A methionine, one helical turn from a phenylalanine, formed a greasy patch in an otherwise largely polar site on this target, a RidA family protein from Bacteroidota. The binder was an antibody Fv, numbered here sequentially along each chain. Every structure and outcome came from prediction, with no binding measured.

Target sequence: MQKQSFDPWVWGKSTNSAQAVEVTDVKGTLYCSGQVAIDENGVPSNEDMRSQLIQTIKNLEKLISESGYESKNIVRLNVYTTSVNDFFSTCMDVYVPFLKTNGIEQATTLLEVKGLFATLTVELEATVVK

Starting Fv: VH: QVQLTESGPGLVAPSQSLSITCTVSGFSHTNADDHWVRQPPGKGLEWLVVIDTHGKKYYNSALKSRLSISKDNSKSQVFLKMNSLQTDDTAMYYCARDAWIEYWGQGTTLTVSS VL: DIELTQSPATLSVTPGDSVSLSCRASQSLNYFLHWYQQKSHESPRLLIKYAKKSASGIPSRFSGSGSGTDFTLSINSVETEDFGMYFCQQNLLPPYTFGGGTKLEIK

Folding the sequences together gives this model.
């Protein structure tokens, strides 16, 4: 499998993502369902958005690892949040290290939505290759 | 227990080149955004350059032609080179780490004088 | 390049006063603005990240506010240890520029 990112504009650096990611010679593709802050017993978190993102990342990493994939090979990561302002003002010191420590270089769409499951405020949807 | 330590020549003559090494310790991962920042005596902070987690490099616009950055992850070292030194390059030079610059070294002083 | 303009350049105050330091950006930064304190003969110290989130171990008298182009660092009841230089920095787009600084000094 070969990956190549495309960033034709300097302003793209501000997005913490690549403008495009090309993959070739793919041996497998994992399409993850959206991950949220639900514990192992199926109970949704009542914590703030930043805490929910920490739990969401743990759930996503567990799903990827147990499926025989690696988080560094996330090629697309969509972010759904009930408040874009809250995400940028409270979550970036969790979100950015998640991307950087795993060496993730991904395409991203970040959207504000009216609601997520139960009272949850953030959801991550990954596509991973190998 | 994270530590950044700069090592440089101290005194250099005009028109010569600067080489400074930043040694990084205490991280469980060696890969991060690594920056150089300088501060002339009695002046403000001037951002110089970064090498990001993918090896991409971004430079201070006014100094781009004179700066280079590289890194050796096996030795946990980050290197700054600066050519064609002038007396107004006299400053404290800091290495720094992370996207929002959480970690700073103690700095190393460079004096450019004949 | 994104320019950051800090004002005032110097702020003379008596311990116990409350003060506000301004950082204005030449374009919107969203929340990608950080505040640093630098005491004499020391390296800079992170105070506030992403406009309003306190760094670890920072006294509660320091707070940040604003978004977009206008940002404020507030110090409620200045203490003698707070005198020094204060810088803002943006990390939205490289080059990751600093403001010119505000000197907080005793009156």
């Amino acid at each position: 499998m070969q990956k190549q990112s495309f960033d034709p504009w300097v302003w793209g650096k501000s997005t913490n993502s690549a403008q495009a990611v090309e993959v070739t010679d793919v041996k497998g593709t994992l399409y993850c369902s959206g991950q949220v802050a639900i514990d192992e017993n199926g109970v949704p978190s009542n914590e703030d958005m930043r805490s929910q993102l920490i739990q969401t990342i743990k759930n996503l990493e567990k799903l990827i690892s147990e499926s025989g994939y690696e988080s560094k090979n996330i090629v697309r990561l969509n972010v759904y949040t009930t408040s874009v302002n809250d995400f940028f003002s409270t979550c970036m010191d969790v979100y950015v290290p998640f991307l950087k420590t795993n060496g993730i270089e991904q395409a991203t769409t970040l959207l504000e939505v009216k609601g997520l499951f139960a009272t949850l405020t953030v959801e991550l949807e990954a596509t991973v290759v190998k | 227990q994270v530590q950044l330590t700069e090592s440089g020549p101290g005194l250099v003559a005009p028109s010569q080149s600067l080489s400074i090494t930043c040694t990084v310790s205490g991280f469980s991962h060696t890969n991060a955004d690594d920056h150089w920042v300088r501060q002339p005596p009695g002046k403000g902070l001037e951002w110089l350059v970064v090498i990001d987690t993918h090896g991409k490099k971004y430079y201070n616009s006014a100094l781009k032609s004179r700066l280079s950055i590289s890194k050796d992850n096996s030795k946990s070292q980050v290197f700054l080179k600066m050519n064609s030194l002038q007396t107004d390059d006299t400053a404290m030079y800091y290495c720094a780490r992370d996207a929002w610059i959480e970690y700073w070294g103690q700095g190393t002083t460079l004096t450019v004088s004949s | 390049d994104i320019e950051l303009t800090q004002s005032p350049a110097t702020l003379s105050v008596t311990p116990g006063d409350s003060v506000s330091l301004s950082c204005r950006a030449s374009q919107s930064l969203n929340y990608f603005l950080h505040w640093y304190q630098q005491k004499s003969h020391e390296s800079p110290r992170l105070l506030i990240k992403y406009a309003k989130k306190s760094a670890s171990g920072i006294p509660s008298r320091f707070s940040g506010s604003g978004s977009g182009t206008d940002f404020t660092l507030s110090i409620n009841s200045v203490e003698t240890e707070d005198f020094g230089m204060y810088f803002c920095q943006q990390n939205l787009l490289p080059p990751y520029t600093f403001g010119g600084g505000t000197k907080l000094e005793i009156k």

At the start, the light chain covered target Phe88, Met92 and Asp93, while the heavy chain reached target Asp7, Lys13, Lys100 and the Gly103 to Glu105 loop. Each step was compared with the reference, meaning the best design up to then.

## Step 1: heavy 99 and light 53

Heavy A99N with light K53I ranked about level with the reference and was not kept. Heavy Ala99 had only grazed target Val96 and Lys100, whereas asparagine hydrogen-bonded to target Asn16. Light Ile53 lay against target Ser89, Thr90 and Asp93, removing a positive charge near target Arg50. Losses elsewhere, including the bond from heavy His54 to the target Ile104 backbone, may have offset these gains.

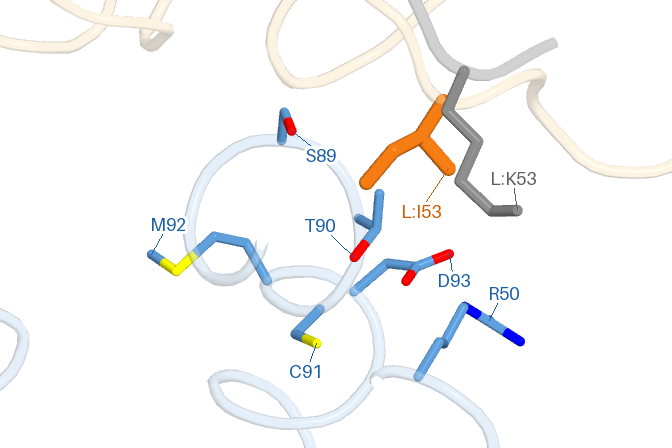
Light K53I near target Arg50, Ser89, Thr90 and Asp93, with the old side chain gray, the new one orange and target residues blue. Each close-up shows one of several predicted models, with close polar atoms joined by dashes; the description keeps to bonds found in a majority of the models.

## Step 2: heavy 58 and light 31

Predicted affinity fell with heavy Y58G and light Y31F. Heavy Tyr58 had rested on target Lys13. Glycine offered no such surface, and the salt bridge from heavy Asp52 to that lysine also disappeared. Light Phe31 still touched target Phe88 and Ser89 and added Asn85, so the loss around Lys13 seemed the likelier cause.

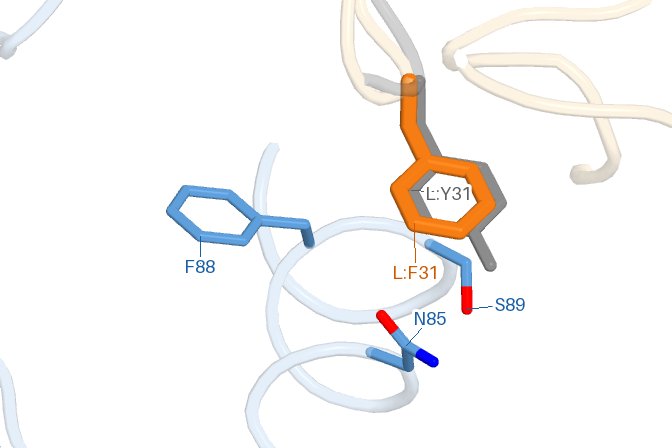
Light Y31F beside target Asn85, Phe88 and Ser89.

## Step 3: heavy 33 and light 50

Heavy D33V plus light Y50K ranked far lower, and no reliable complex was predicted. Heavy Asp33 had formed a salt bridge with target Lys100, which valine cannot do. Light Tyr50 had covered target Met92 and Asp93, and a flexible, charged lysine is a poor substitute for a ring against methionine. Either loss could have been responsible.

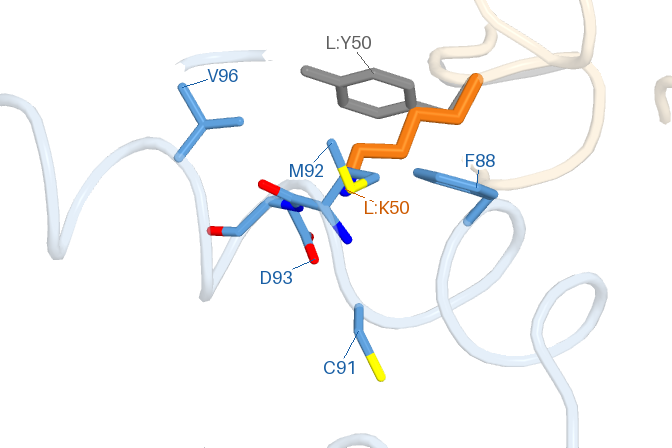
Light Y50K, overlaid on the reference pose, near target Phe88, Met92 and Asp93.

## Step 4: light 31 and 50

With light Y31G and Y50M, the modelled interface deteriorated sharply. Glycine gave up the tyrosine's contact with target Phe88 and Ser89. Light Met50 still reached target Met92 but not Asp93, and light Lys49 lost its salt bridge to that aspartate. Removing both rings probably left this helix poorly covered.

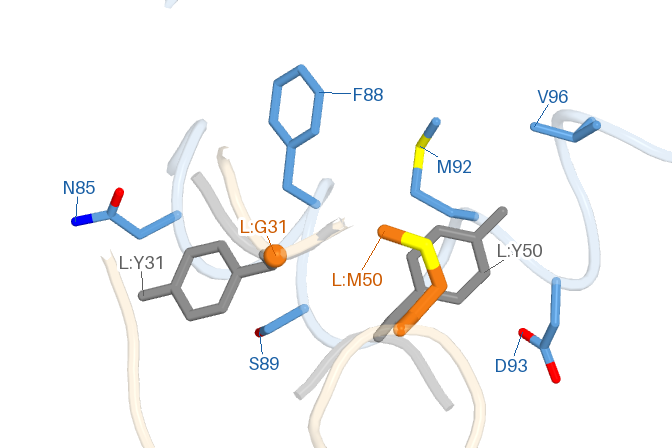
Light Y31G and Y50M facing target Phe88, Ser89, Met92 and Asp93.

## Step 5: light 32 and 50

Light F32Y and Y50S were computed to be strongly unfavorable. Light Phe32 had sat on target Phe88 and Met92, whereas tyrosine hydrogen-bonded to the target Ser14 backbone instead. The small light Ser50 only skimmed the helix. Heavy Trp100 picked up target Met92 and Val96, apparently too little to replace the lost aromatic packing.

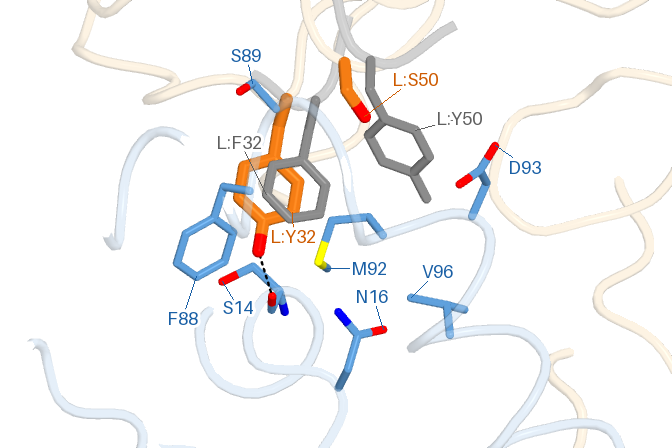
Light F32Y and Y50S with target Ser14, Phe88, Met92 and Asp93.

## Step 6: heavy 33 and light 30

Heavy D33E and light N30D cut predicted affinity steeply, leaving the binding mode uncertain. Glutamate kept the charge that had paired with target Lys100, but its extra length may not have fitted. Alternatively, an aspartate may have been unwelcome where light Asn30 had touched the nonpolar target Phe88.

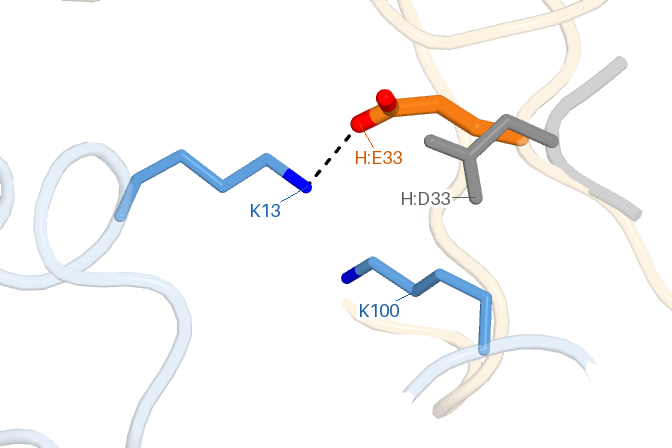
Heavy D33E near target Lys13 and Lys100.

## Step 7: light 92 and 96

The variant carrying light L92V and Y96H ranked much lower. Valine made less contact than leucine with target Ser14, and histidine lost the tyrosine's faint touch on target Lys13. Light Leu93 also left Ser14, and heavy Asp52 no longer bridged to Lys13, suggesting a general loosening around this target helix.

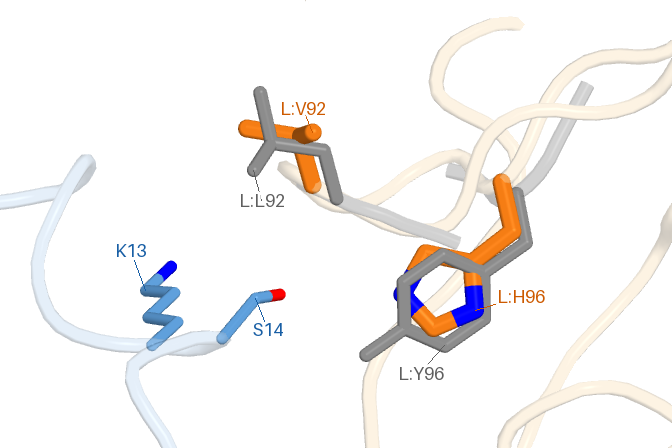
Light L92V and Y96H beside target Lys13 and Ser14.

## Step 8: heavy 100 and light 96

Predicted affinity rose with heavy W100K and light Y96E, and this pair became the reference. Where tyrosine had hardly reached target Lys13, light Glu96 formed a salt bridge. Heavy Asp33 also engaged that lysine as heavy Asp52 let go. Heavy Lys100 made no lasting contact, giving up the tryptophan's packing on target Asp93 and Pro97. The new charge pairing plausibly outweighed that loss, though neither change was tested alone.

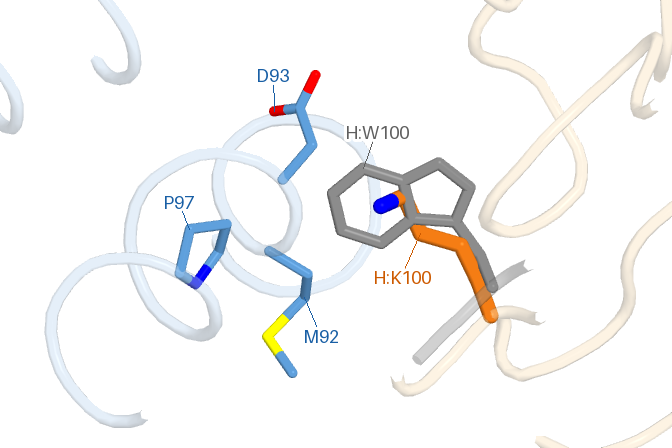
Heavy W100K near target Met92, Asp93 and Pro97.

## Step 9: light 91 and 92

Light N91S together with L92F was computed to be unfavorable. Light residue 91 brushed target Ser14 both before and after, and light residue 92 kept its backbone hydrogen bond to that serine. Light Phe32 lost its contact with Ser14, but little else explained the decline.

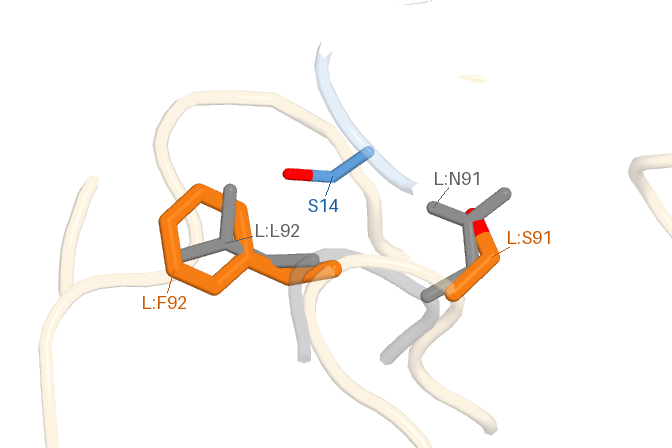
Light N91S and L92F next to target Ser14.

## Step 10: heavy 52 and 56

Heavy D52Y and K56H sent the ranking far down, with no trustworthy placement of the Fv. Heavy Asp52 no longer had a stable target partner, but a bulky tyrosine may have crowded its loop. Heavy Lys56 had lain against target Asp7, and a shorter, mostly neutral histidine would suit that acid less well.

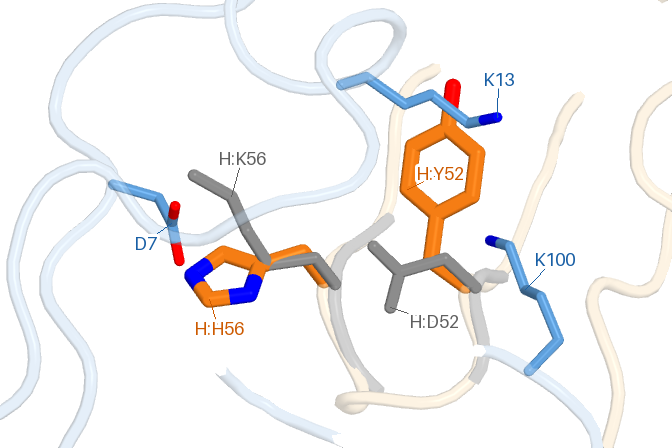
Heavy D52Y and K56H, overlaid on the reference pose, near target Asp7, Lys13 and Lys100.

## Step 11: heavy 53 and 54

After heavy T53I and H54Y, predicted affinity dropped heavily and the model settled on no convincing complex. Heavy Thr53 had touched target Lys100. Heavy His54 had fitted against target Gly103 and Glu105 while hydrogen-bonding to the Ile104 backbone. The larger replacements may have been unable to sit so close to this loop.

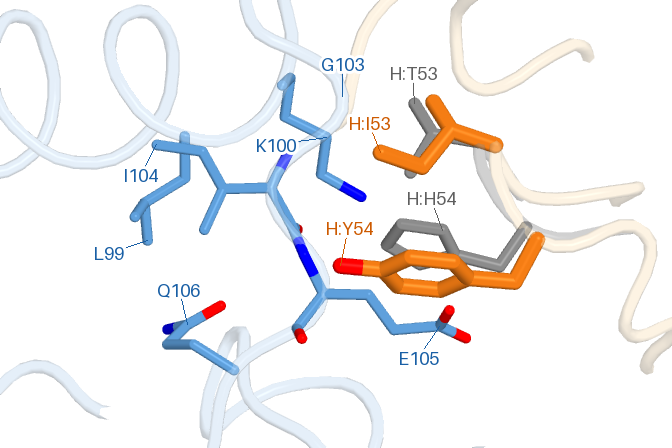
Heavy T53I and H54Y, overlaid on the reference pose, by target Lys100, Gly103, Ile104 and Glu105.

## Step 12: heavy 50 and light 53

Heavy V50R with light K53N proved highly unfavorable in the computation, and their docking was unresolved. Heavy Val50 had been just within reach of target Lys13, so arginine could have added both crowding and repulsion. Light Asn53 removed a like charge near target Arg50. Since isoleucine there had appeared tolerable, the arginine was the stronger suspect.

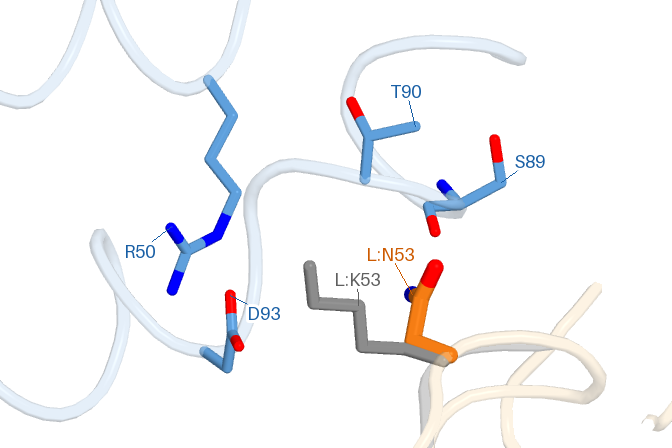
Light K53N, overlaid on the reference pose, near target Arg50, Ser89, Thr90 and Asp93.

## Step 13: heavy 101 and light 92

Heavy I101D and light L92F ranked higher and were carried forward. Heavy residue 101 had no persistent target contact in either form, and light Phe92 kept the backbone bond to target Ser14. Elsewhere, heavy Asn31 reached target Gly103, and heavy Lys56 gained a hydrogen bond to target Ser5 and a salt bridge to Glu105. Light Lys49 and Glu96 lost their salt bridges. Any benefit was probably indirect, and L92F had also been part of the decline in step 9.

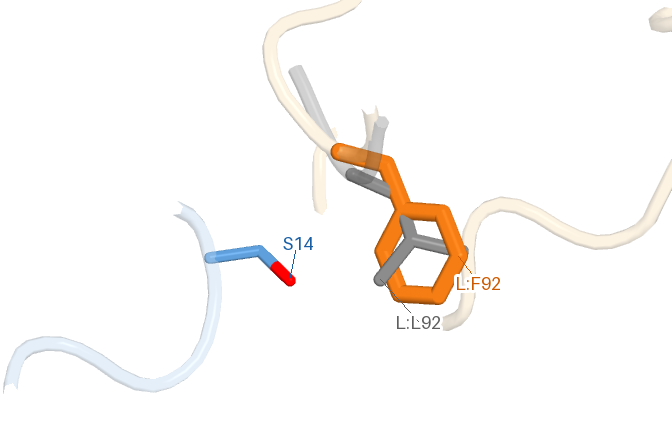
Light L92F beside target Ser14.

## Step 14: light 52 and 91

The modelled interface improved with light K52S and N91S, giving a new reference. Light Lys52 had merely leaned on target Ser89, whereas the short serine hydrogen-bonded to its backbone. Light Ser91 stayed marginal at target Ser14, and light Glu96 regained its salt bridge to target Lys13. Because N91S had also appeared in step 9, K52S looked the likelier contributor, although the background differed.

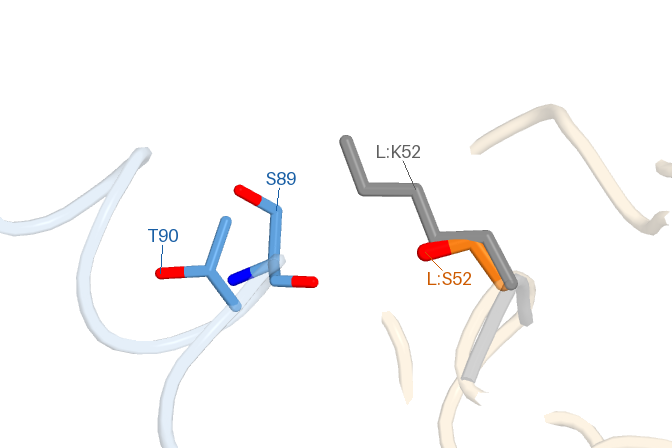
Light K52S against target Ser89 and Thr90.

## Step 15: light 30 and 50

Light N30Y and Y50F left predicted affinity essentially unchanged, so the reference stood. Light Tyr30 lost the asparagine's slight contact with target Phe88. Light Phe50 kept target Met92 and Asp93 and added Val96. Set beside the lysine, methionine and serine variants, this suggested that the ring mattered more than its hydroxyl.

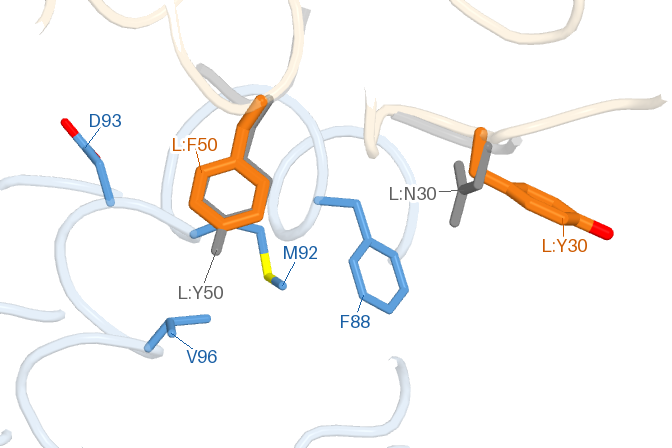
Light N30Y and Y50F with target Phe88, Met92, Asp93 and Val96.

## The final design

The step 14 design was the best overall, ranking far above the start with a confidently predicted interface. It carried heavy W100K and I101D, and light K52S, N91S, L92F and Y96E.

Final Fv: VH: QVQLTESGPGLVAPSQSLSITCTVSGFSHTNADDHWVRQPPGKGLEWLVVIDTHGKKYYNSALKSRLSISKDNSKSQVFLKMNSLQTDDTAMYYCARDAKDEYWGQGTTLTVSS VL: DIELTQSPATLSVTPGDSVSLSCRASQSLNYFLHWYQQKSHESPRLLIKYASKSASGIPSRFSGSGSGTDFTLSINSVETEDFGMYFCQQSFLPPETFGGGTKLEIK

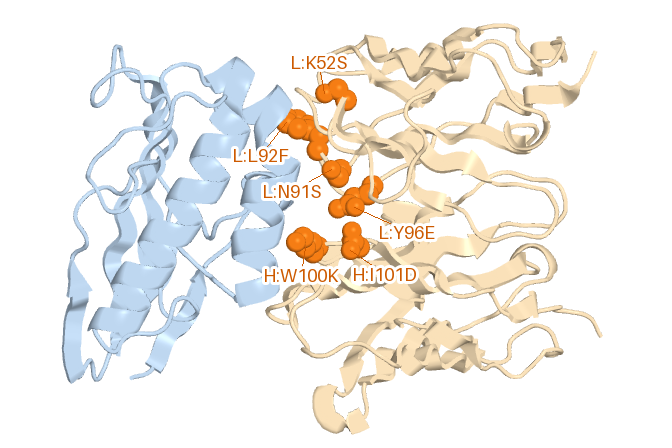
The final complex, with the target pale blue, the Fv pale orange and side chains differing from the start as orange spheres.

## What the predictions favored

Since all changes came in pairs, these preferences were inferences. The predictions favored aromatic cover over target Phe88 and Met92, supplied by light Tyr31, Phe32 and either tyrosine or phenylalanine at light 50, with a small hydrogen-bond donor at light 52 for the target Ser89 backbone.

The polar parts called for complementary charge. Target Lys13 suited light Glu96 alongside the ring of heavy Tyr58, target Lys100 paired with heavy Asp33 and Asp98, and target Asp7 and Glu105 met heavy Lys56. Heavy His54 fitted the loop around target Ile104.

The changes to avoid, on these predictions, were removing the light-chain rings, replacing heavy Asp33 even with glutamate, adding bulk at heavy 52 to 54, and placing arginine at heavy 50, beside target Lys13.